Side-chain replacements in a minibinder against a B30.2/SPRY domain

The target is a B30.2/SPRY domain-containing protein from Euteleosteomorpha.

Target sequence: PTPISFLLLLNSAKIPILLQAKVYFCELEVDMNSVNRKLRLSDNDSRFSVGQEEQPYPDHPHRFQQCWQLMCRNAVTGRCYWEVEWKGGVLISLSYKGIGRRGNREDCRFGRNDQSWALECSDVFGLSAWHVNRETNIPPLSNSQRIGVFLDFLAGTLSFYCTSSETLVHLHTFSTTFTEPVYPGFGLWTGASVSLSLLTNSGKQTP

Starting binder sequence: QSTLEMITDIYEKLSKKLSELGEEELKKQALAVYKEYYALVEDAENAGNEDLVEKNYKEFRVAFYDIHDDAQDNVAKRSN

Co-folded model of the target and the binder:
């Protein structure tokens, strides 16, 4: 290996893309009033899992009553990037606030309606993109269970990536016109979990 | 990975989950759907009809997602 080979790795398109995504990193905060009672939060509200017992969350009009889902409190705007790690079967989503909260299927489930867009990550079905109840299956990729999400609100794009140390592998991009504020959301199957990554100088972005 | 291998892999994974959840009726349903689509995909492949292979694969996925969703609904009811 030569010094030129090392420099080319450092200046690859993958490195500039990864740096650009980290510049736009957004911290997410859960809306506790949205959380379905089967979902537990741990690790300073950065990890979501399915509990055996219903949690004693108070009644609220915004709480998902049947879908094991939650939403974040603040809309994401401009250009925002965040990362999640998943296990089992999960939905990693962006949604309008007006998504249904009481139903079990299409009107409430992320990706199954015109209110939401989702990447489904499944240990059974693999990766799929969902909008308006239509599935686009994403071809097999590495074993990484870390997903990067990039929103460009004004451009109307929502992109998903499989991430590892210094690379982003593109999975899918939704192109649309967002007409309302959009909120990150997460859905979980039995036995599933989601962990949000924190960005630091030497943190979880550099495994 | 061929389409037949993909539907078999999905069937085996879902069948295992259904067993773990005690969902015997949904397991029977999964097996029946699997056998039906295996035959349809195999016939389409033998005929060299790639469009029909893809159509059958997508229908298989829809049917299996429905079974998976039904299993989740049953689990949710038992947890209440």
């Amino acid at each position: 290996p030569t010094p030129i080979s090392f420099l080319l790795l450092l200046n690859s398109a993958k490195i500039p893309i990864l740096l650009q995504a980290k510049v736009y990193f957004c911290e997410l905060e859960v809306d506790m009033n949205s959380v379905n009672r089967k979902l537990r939060l741990s690790d300073n509200d950065s990890r979501f899992s399915v509990g055996q017992e219903e949690q004693p969350y108070p009644d609220h009009p915004h709480r998902f009553q049947q879908c094991w889902q939650l939403m974040c409190r603040n809309a994401v705007t401009g250009r925002c990037y965040w990362e999640v790690e998943w296990k089992g079967g999960v939905l990693i989503s962006l949604s309008y606030k007006g998504i249904g909260r009481r139903g079990n299927r299409e009107d409430c489930r992320f990706g199954r309606n015109d209110q939401s867009w989702a990447l489904e990550c499944s240990d059974v079905f693999g990766l799929s993109a969902w909008h308006v109840n239509r599935e686009t299956n994403i071809p097999p990729l590495s074993n990484s269970q870390r997903i990067g999400v990039f929103l460009d609100f004004l451009a109307g794009t929502l992109s998903f990536y499989c991430t590892s140390s210094e690379t982003l592998v593109h999975l899918h991009t939704f192109s649309t016109t967002f007409t309302e504020p959009v909120y990150p959301g997460f859905g979980l199957w039995t036995g599933a979990s989601v962990s949000l990554s924190l960005l630091t100088n030497s943190g979880k972005q550099t495994p | 990975q061929s389409t037949l291998e993909m539907i078999t892999d999905i069937y085996e994974k879902l069948s295992k989950k259904l067993s773990e959840l005690g969902e015997e009726e949904l397991k029977k349903q999964a097996l029946a759907v699997y056998k039906e689509y295996y035959a349809l995909v195999e016939d389409a492949e033998n005929a060299g009809n790639e469009d029909l292979v893809e159509k059958n694969y997508k229908e298989f996925r829809v049917a299996f997602y429905d079974i998976h969703d039904d299993a989740q609904d049953n689990v949710a009811k038992r947890s209440n």

All structures and binding effects here are computed estimates that only experiment could confirm.

The interaction made by the I10M+F64Y+H68I+V75N mutant is predicted to lose much of the starting binder's strength. Binder residues Ile10, Phe64 and His68 originally surround the target's Phe125, with His68 also meeting Trp189. Altering them together may spoil that fit, but the mutant cannot be placed reliably on the target.

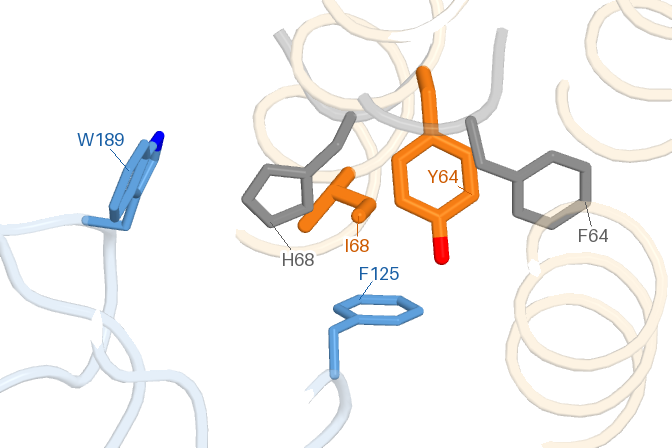
H68I and F64Y beside target Phe125 and Trp189, with old side chains in gray, new ones in orange and target residues in blue. Only one of the repeated predictions is pictured each time, with dashes for its possible hydrogen bonds; some don't hold up in repeat predictions, and the text doesn't count them.

If R61A+A76F is engineered into the binder, the target is expected to find it a far looser partner. Arg61, on the binder's third helix, hydrogen-bonds to target Ser128 and the Phe125 backbone, pairs with Glu135 and rests against Asn137. Alanine is too short and nonpolar to sustain this network, whose loss probably outweighs the new contact between binder Phe76 and target Lys38.

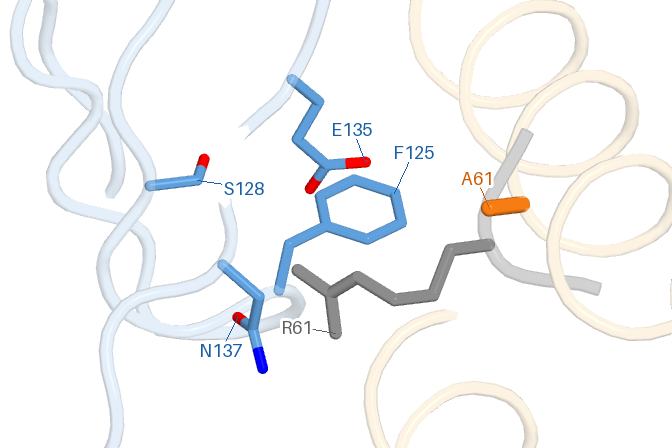
R61A with target Phe125, Ser128, Glu135 and Asn137.

With F64M+Y65F in place, predicted binding is stronger than for the starting binder, and this mutant becomes the parent sequence. Flexible Met64 keeps the contact with target Phe125. Phe65, lacking the tyrosine hydroxyl, no longer reaches target Glu120 but stays against Phe125, Trp130 and Glu135. Binder Asp69 and Asp73 gain salt bridges to target Arg112 and Arg109, respectively, so the benefit may be partly indirect.

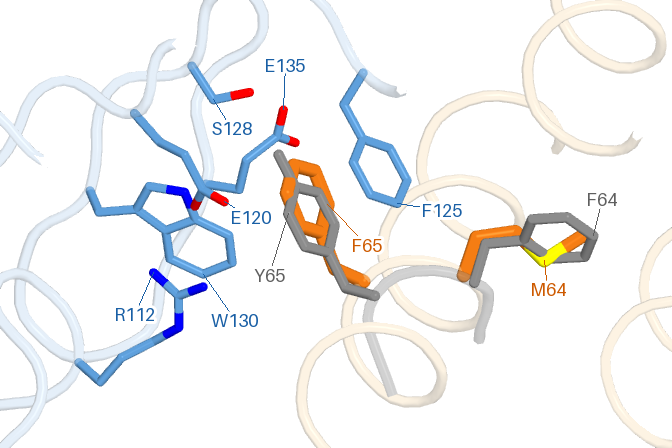
Y65F and F64M with target Arg112, Glu120, Phe125, Ser128, Trp130 and Glu135.

There is reason to expect that Q72E makes binding stronger, and it is carried forward. The parent's Gln72 lies against target Trp189 and hydrogen-bonds to Thr190. Glutamate keeps these contacts, fits closer to Thr190 and restores a backbone hydrogen bond there that the previous step lost. Its carboxylate, a strong acceptor, seems well matched to the hydroxyl and backbone NH of this loop residue.

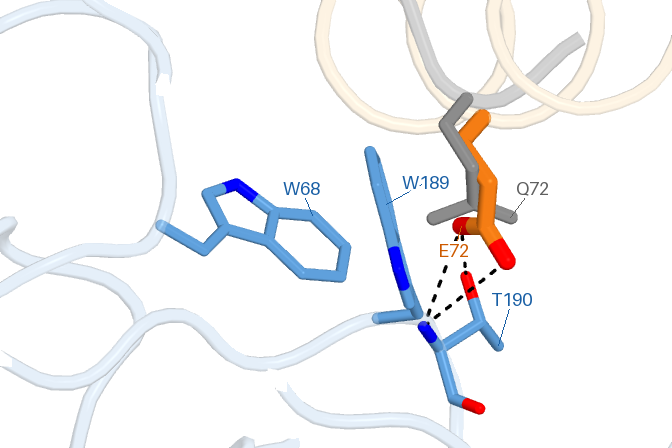
Q72E with target Trp68, Trp189 and Thr190.

The I10E+L14F+R61D+D73Q mutant is predicted to lose a great deal of strength against the parent sequence. No dependable model of the complex emerges, so the explanation rests on the old contacts. The replacements put a charge where binder Ile10 meets target Phe125, turn Arg61 into an acid facing target Glu135, and neutralize the binder's partner for target Arg105. Any of these could contribute.

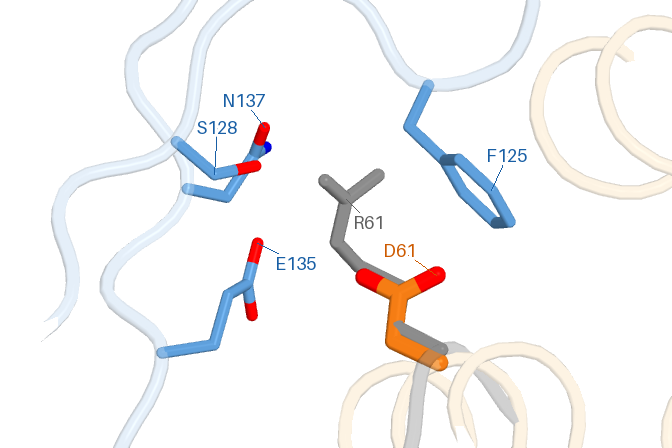
R61D, laid onto the earlier design's pose, with target Phe125, Ser128, Glu135 and Asn137.

Given K58R, the target is expected to find the binder an essentially unchanged partner, and the parent is kept. Neither side chain at this third-helix position makes lasting contact with the target. Salt bridges from binder Asp70 and Asp73 to target Arg105 disappear without evident cost, suggesting that they contribute little.

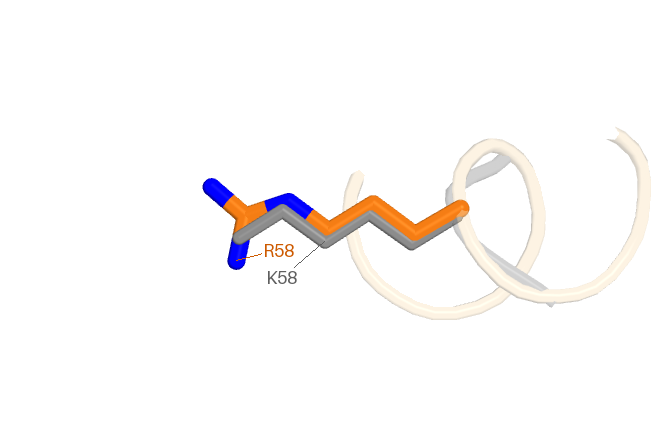
K58R, with no target residue near enough to be drawn.

With L14I+Y57R+E72S+S79F in place, binding is predicted to be far weaker than for the parent sequence. Binder Leu14 and Tyr57 only graze the target, and Ser79 rests on its Lys38. Serine at binder position 72 is probably too short to reach Trp189 and Thr190 as glutamate does, although the modelled placement is too uncertain to show this.

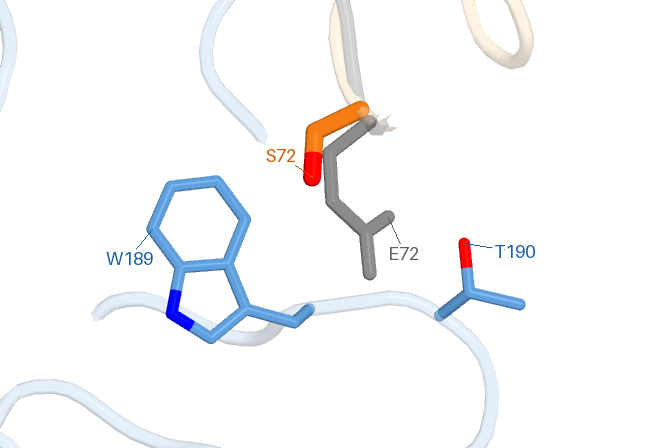
E72S, laid onto the earlier design's pose, with target Trp189 and Thr190.

There is reason to expect that K17R+D69N+E72I+S79I makes binding much weaker. Binder Ile72 still meets target Trp189 but cannot hydrogen-bond to Thr190. Asn69 trades the salt bridge with target Arg112 for a hydrogen bond to Arg109. Removing an acid near target Glu120 and extending binder position 79 to target Glu54 apparently fail to compensate.

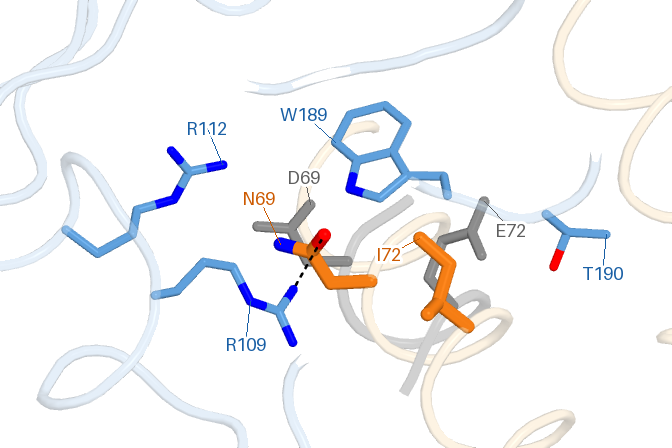
E72I and D69N with target Arg109, Arg112, Trp189 and Thr190.

The modelled interaction of the L14Q+H68D+E72W+A76G mutant loses much of the parent's strength. Binder Trp72 covers target Trp189 and Thr190 without the glutamate's hydrogen bonds. Asp68 gives up Trp189 and brings negative charge near target Glu120, while Gly76 all but loses the alanine's contact with target Trp68. Lost bonding, repulsion and poorer packing may all play a part.

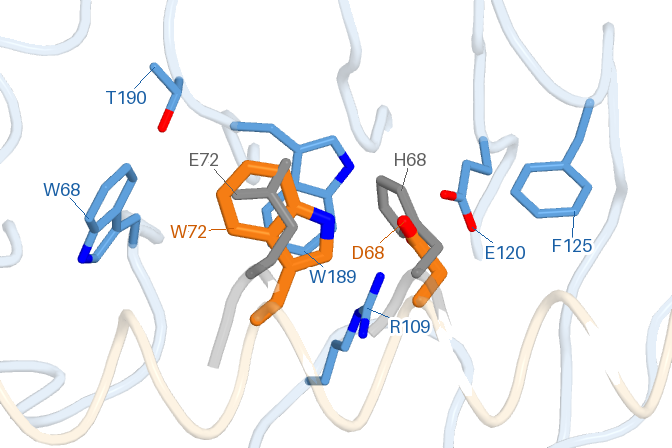
E72W and H68D with target Trp68, Arg109, Glu120, Phe125, Trp189 and Thr190.

If E25D+K35E+F65H+D70Q is introduced, the target is predicted to find the binder a tighter partner, and the mutant becomes the new parent sequence. Binder positions 25 and 35, on the second helix, have no sustained target contact, and Gln70 gives up the salt bridge to target Arg105. His65 keeps a ring against target Phe125 and Trp130 while adding a hydrogen bond to Glu120, and binder Lys13 gains one to the backbone of target Asp123. A polar ring plausibly suits this partly aromatic, partly acidic patch, although its effect is not isolated.

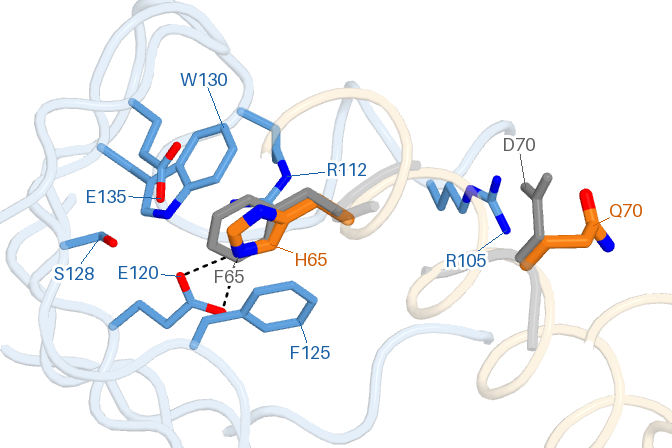
F65H and D70Q with target Arg105, Arg112, Glu120, Phe125, Ser128, Trp130 and Glu135.

With L14Y+H68N in place, computed binding is weaker than for the parent sequence. Tyr14, on the binder's first helix, makes fuller contact with target Val124 than leucine does. Asn68, however, retains only Phe125, whereas histidine spans target Phe125 and Trp189. Losing the ring between these aromatic residues is the likelier cause.

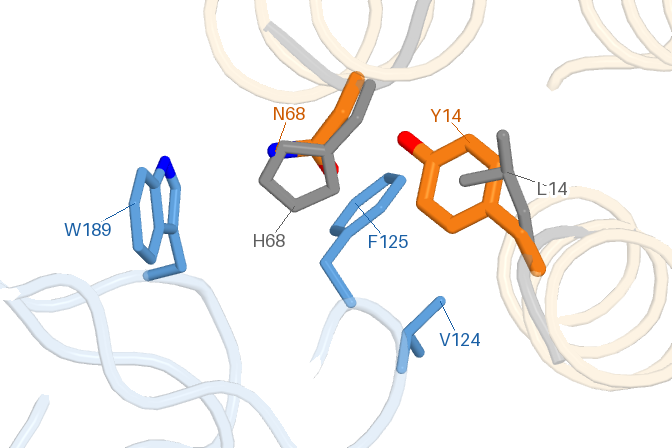
H68N and L14Y with target Val124, Phe125 and Trp189.

There is reason to expect that K13R+L21K+E72R+N80H makes binding far weaker. Binder Arg72 forms a salt bridge with target Glu120 and abandons Thr190, while His65 shifts from Glu120 to Glu135. Binder Lys21 also largely loses the leucine's contact with Thr190. New hydrogen bonds from binder Arg13 to the target's Val124 backbone and from His80 to its Glu54 do not appear to repay these losses.

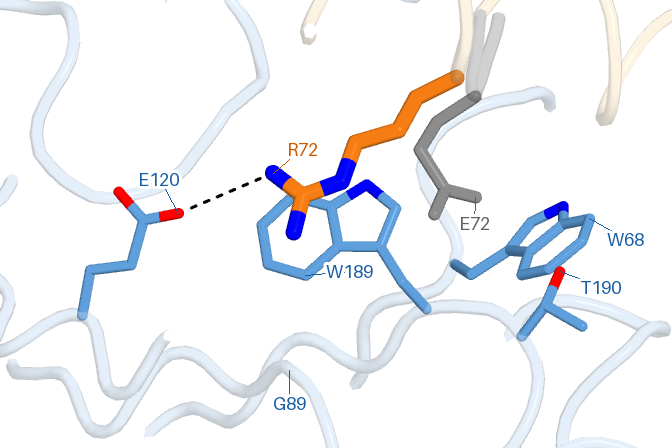
E72R with target Trp68, Gly89, Glu120, Trp189 and Thr190.

The interaction made by the E72V mutant is predicted to lose strength against the parent sequence. Valine keeps the contact with target Trp189 but has no group that can hydrogen-bond to Thr190, and binder Leu21 also leaves that threonine. Binder Lys17 and Asp69 gain salt bridges, while Asp73 loses one. As a lone replacement, E72V supports the inference that nonpolar contact at this position is no substitute for the glutamate's hydrogen bonds.

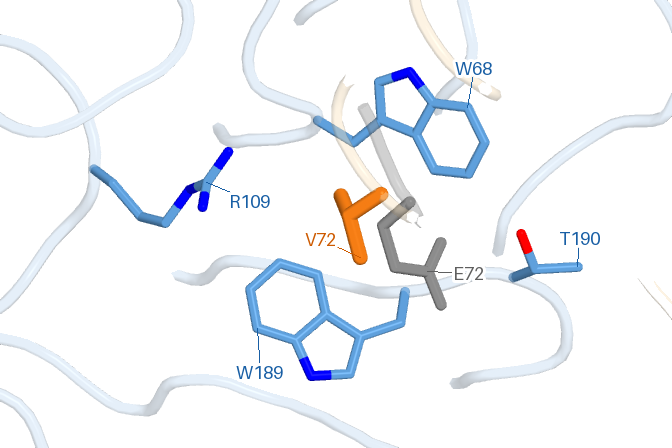
E72V with target Trp68, Arg109, Trp189 and Thr190.

If I10L is engineered into the binder, the target is expected to find it much the same partner, and the parent stands. Leucine preserves the nonpolar contact with target Phe125 and adds Val124. Binder Lys13 loses its hydrogen bond to the target backbone, and His65 exchanges target Glu120 for Glu135. These changes seem to balance, so the histidine may not depend on one particular acid.

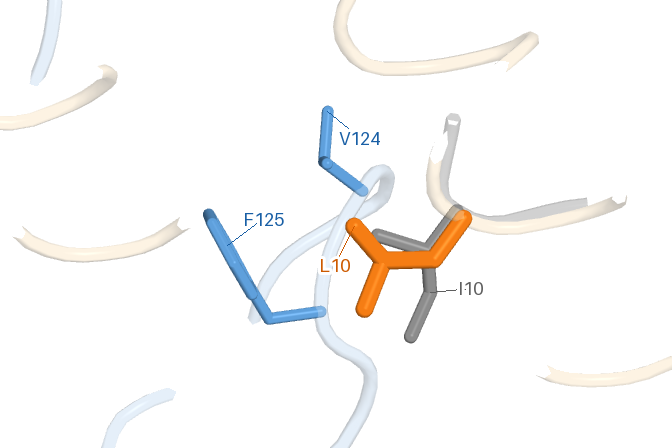
I10L with target Val124 and Phe125.

With I10W+K17R+E72F+A76I in place, predicted binding is far weaker than for the parent sequence. Binder Arg17 pairs with target Asp123, and Ile76 extends from target Trp68 to Gln66 and Asn104. Yet Phe72 loses Thr190, and binder Lys13 and Arg61 lose their hydrogen bonds to the target backbone. The bulkier side chains may add surface contact at the expense of polar fit.

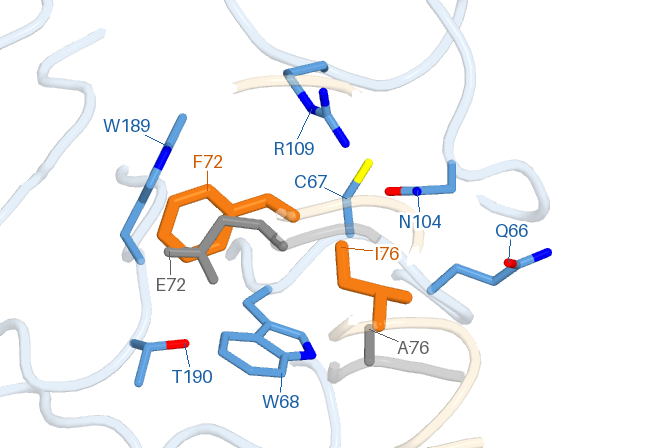
E72F and A76I with target Gln66, Cys67, Trp68, Asn104, Arg109, Trp189 and Thr190.

The best design overall is E25D+K35E+F64M+Y65H+D70Q+Q72E. It has a confidently modelled interface and is predicted to bind far more strongly than the starting binder.

Final binder sequence: QSTLEMITDIYEKLSKKLSELGEEDLKKQALAVYEEYYALVEDAENAGNEDLVEKNYKEFRVAMHDIHDQAEDNVAKRSN

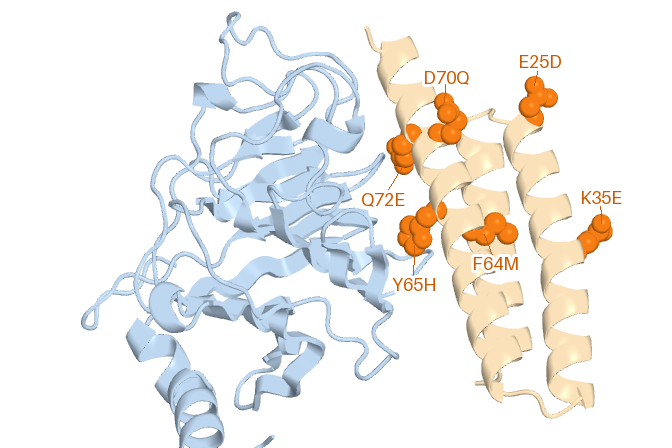
The whole final complex, with the target in pale blue, the binder in pale orange and side chains that differ from the start as orange spheres.

The predictions favor a binder whose third helix combines nonpolar contact with well-placed hydrogen bonds. The clearest preference is for glutamate at binder position 72, against target Trp189 and bonded to Thr190. They also favor keeping Arg61 at the target's Ser128, Glu135 and Phe125 backbone, and His68 between Phe125 and Trp189, although both are only replaced alongside other residues. Binder position 65 suits a ring, possibly best a histidine within reach of a target acid. Isoleucine or leucine at binder position 10, together with Met64, covers target Phe125. Binder Val75 and Ala76 meet target Trp68, and Asp69 pairs with Arg112, while the acid at binder position 70 appears dispensable.

The models argue against nonpolar or basic residues at binder position 72, shortening or reversing the charge of Arg61, and losing the ring at position 68, especially to an acid near target Glu120. In no mutant do extra contacts at the rim make up for disrupting these central positions.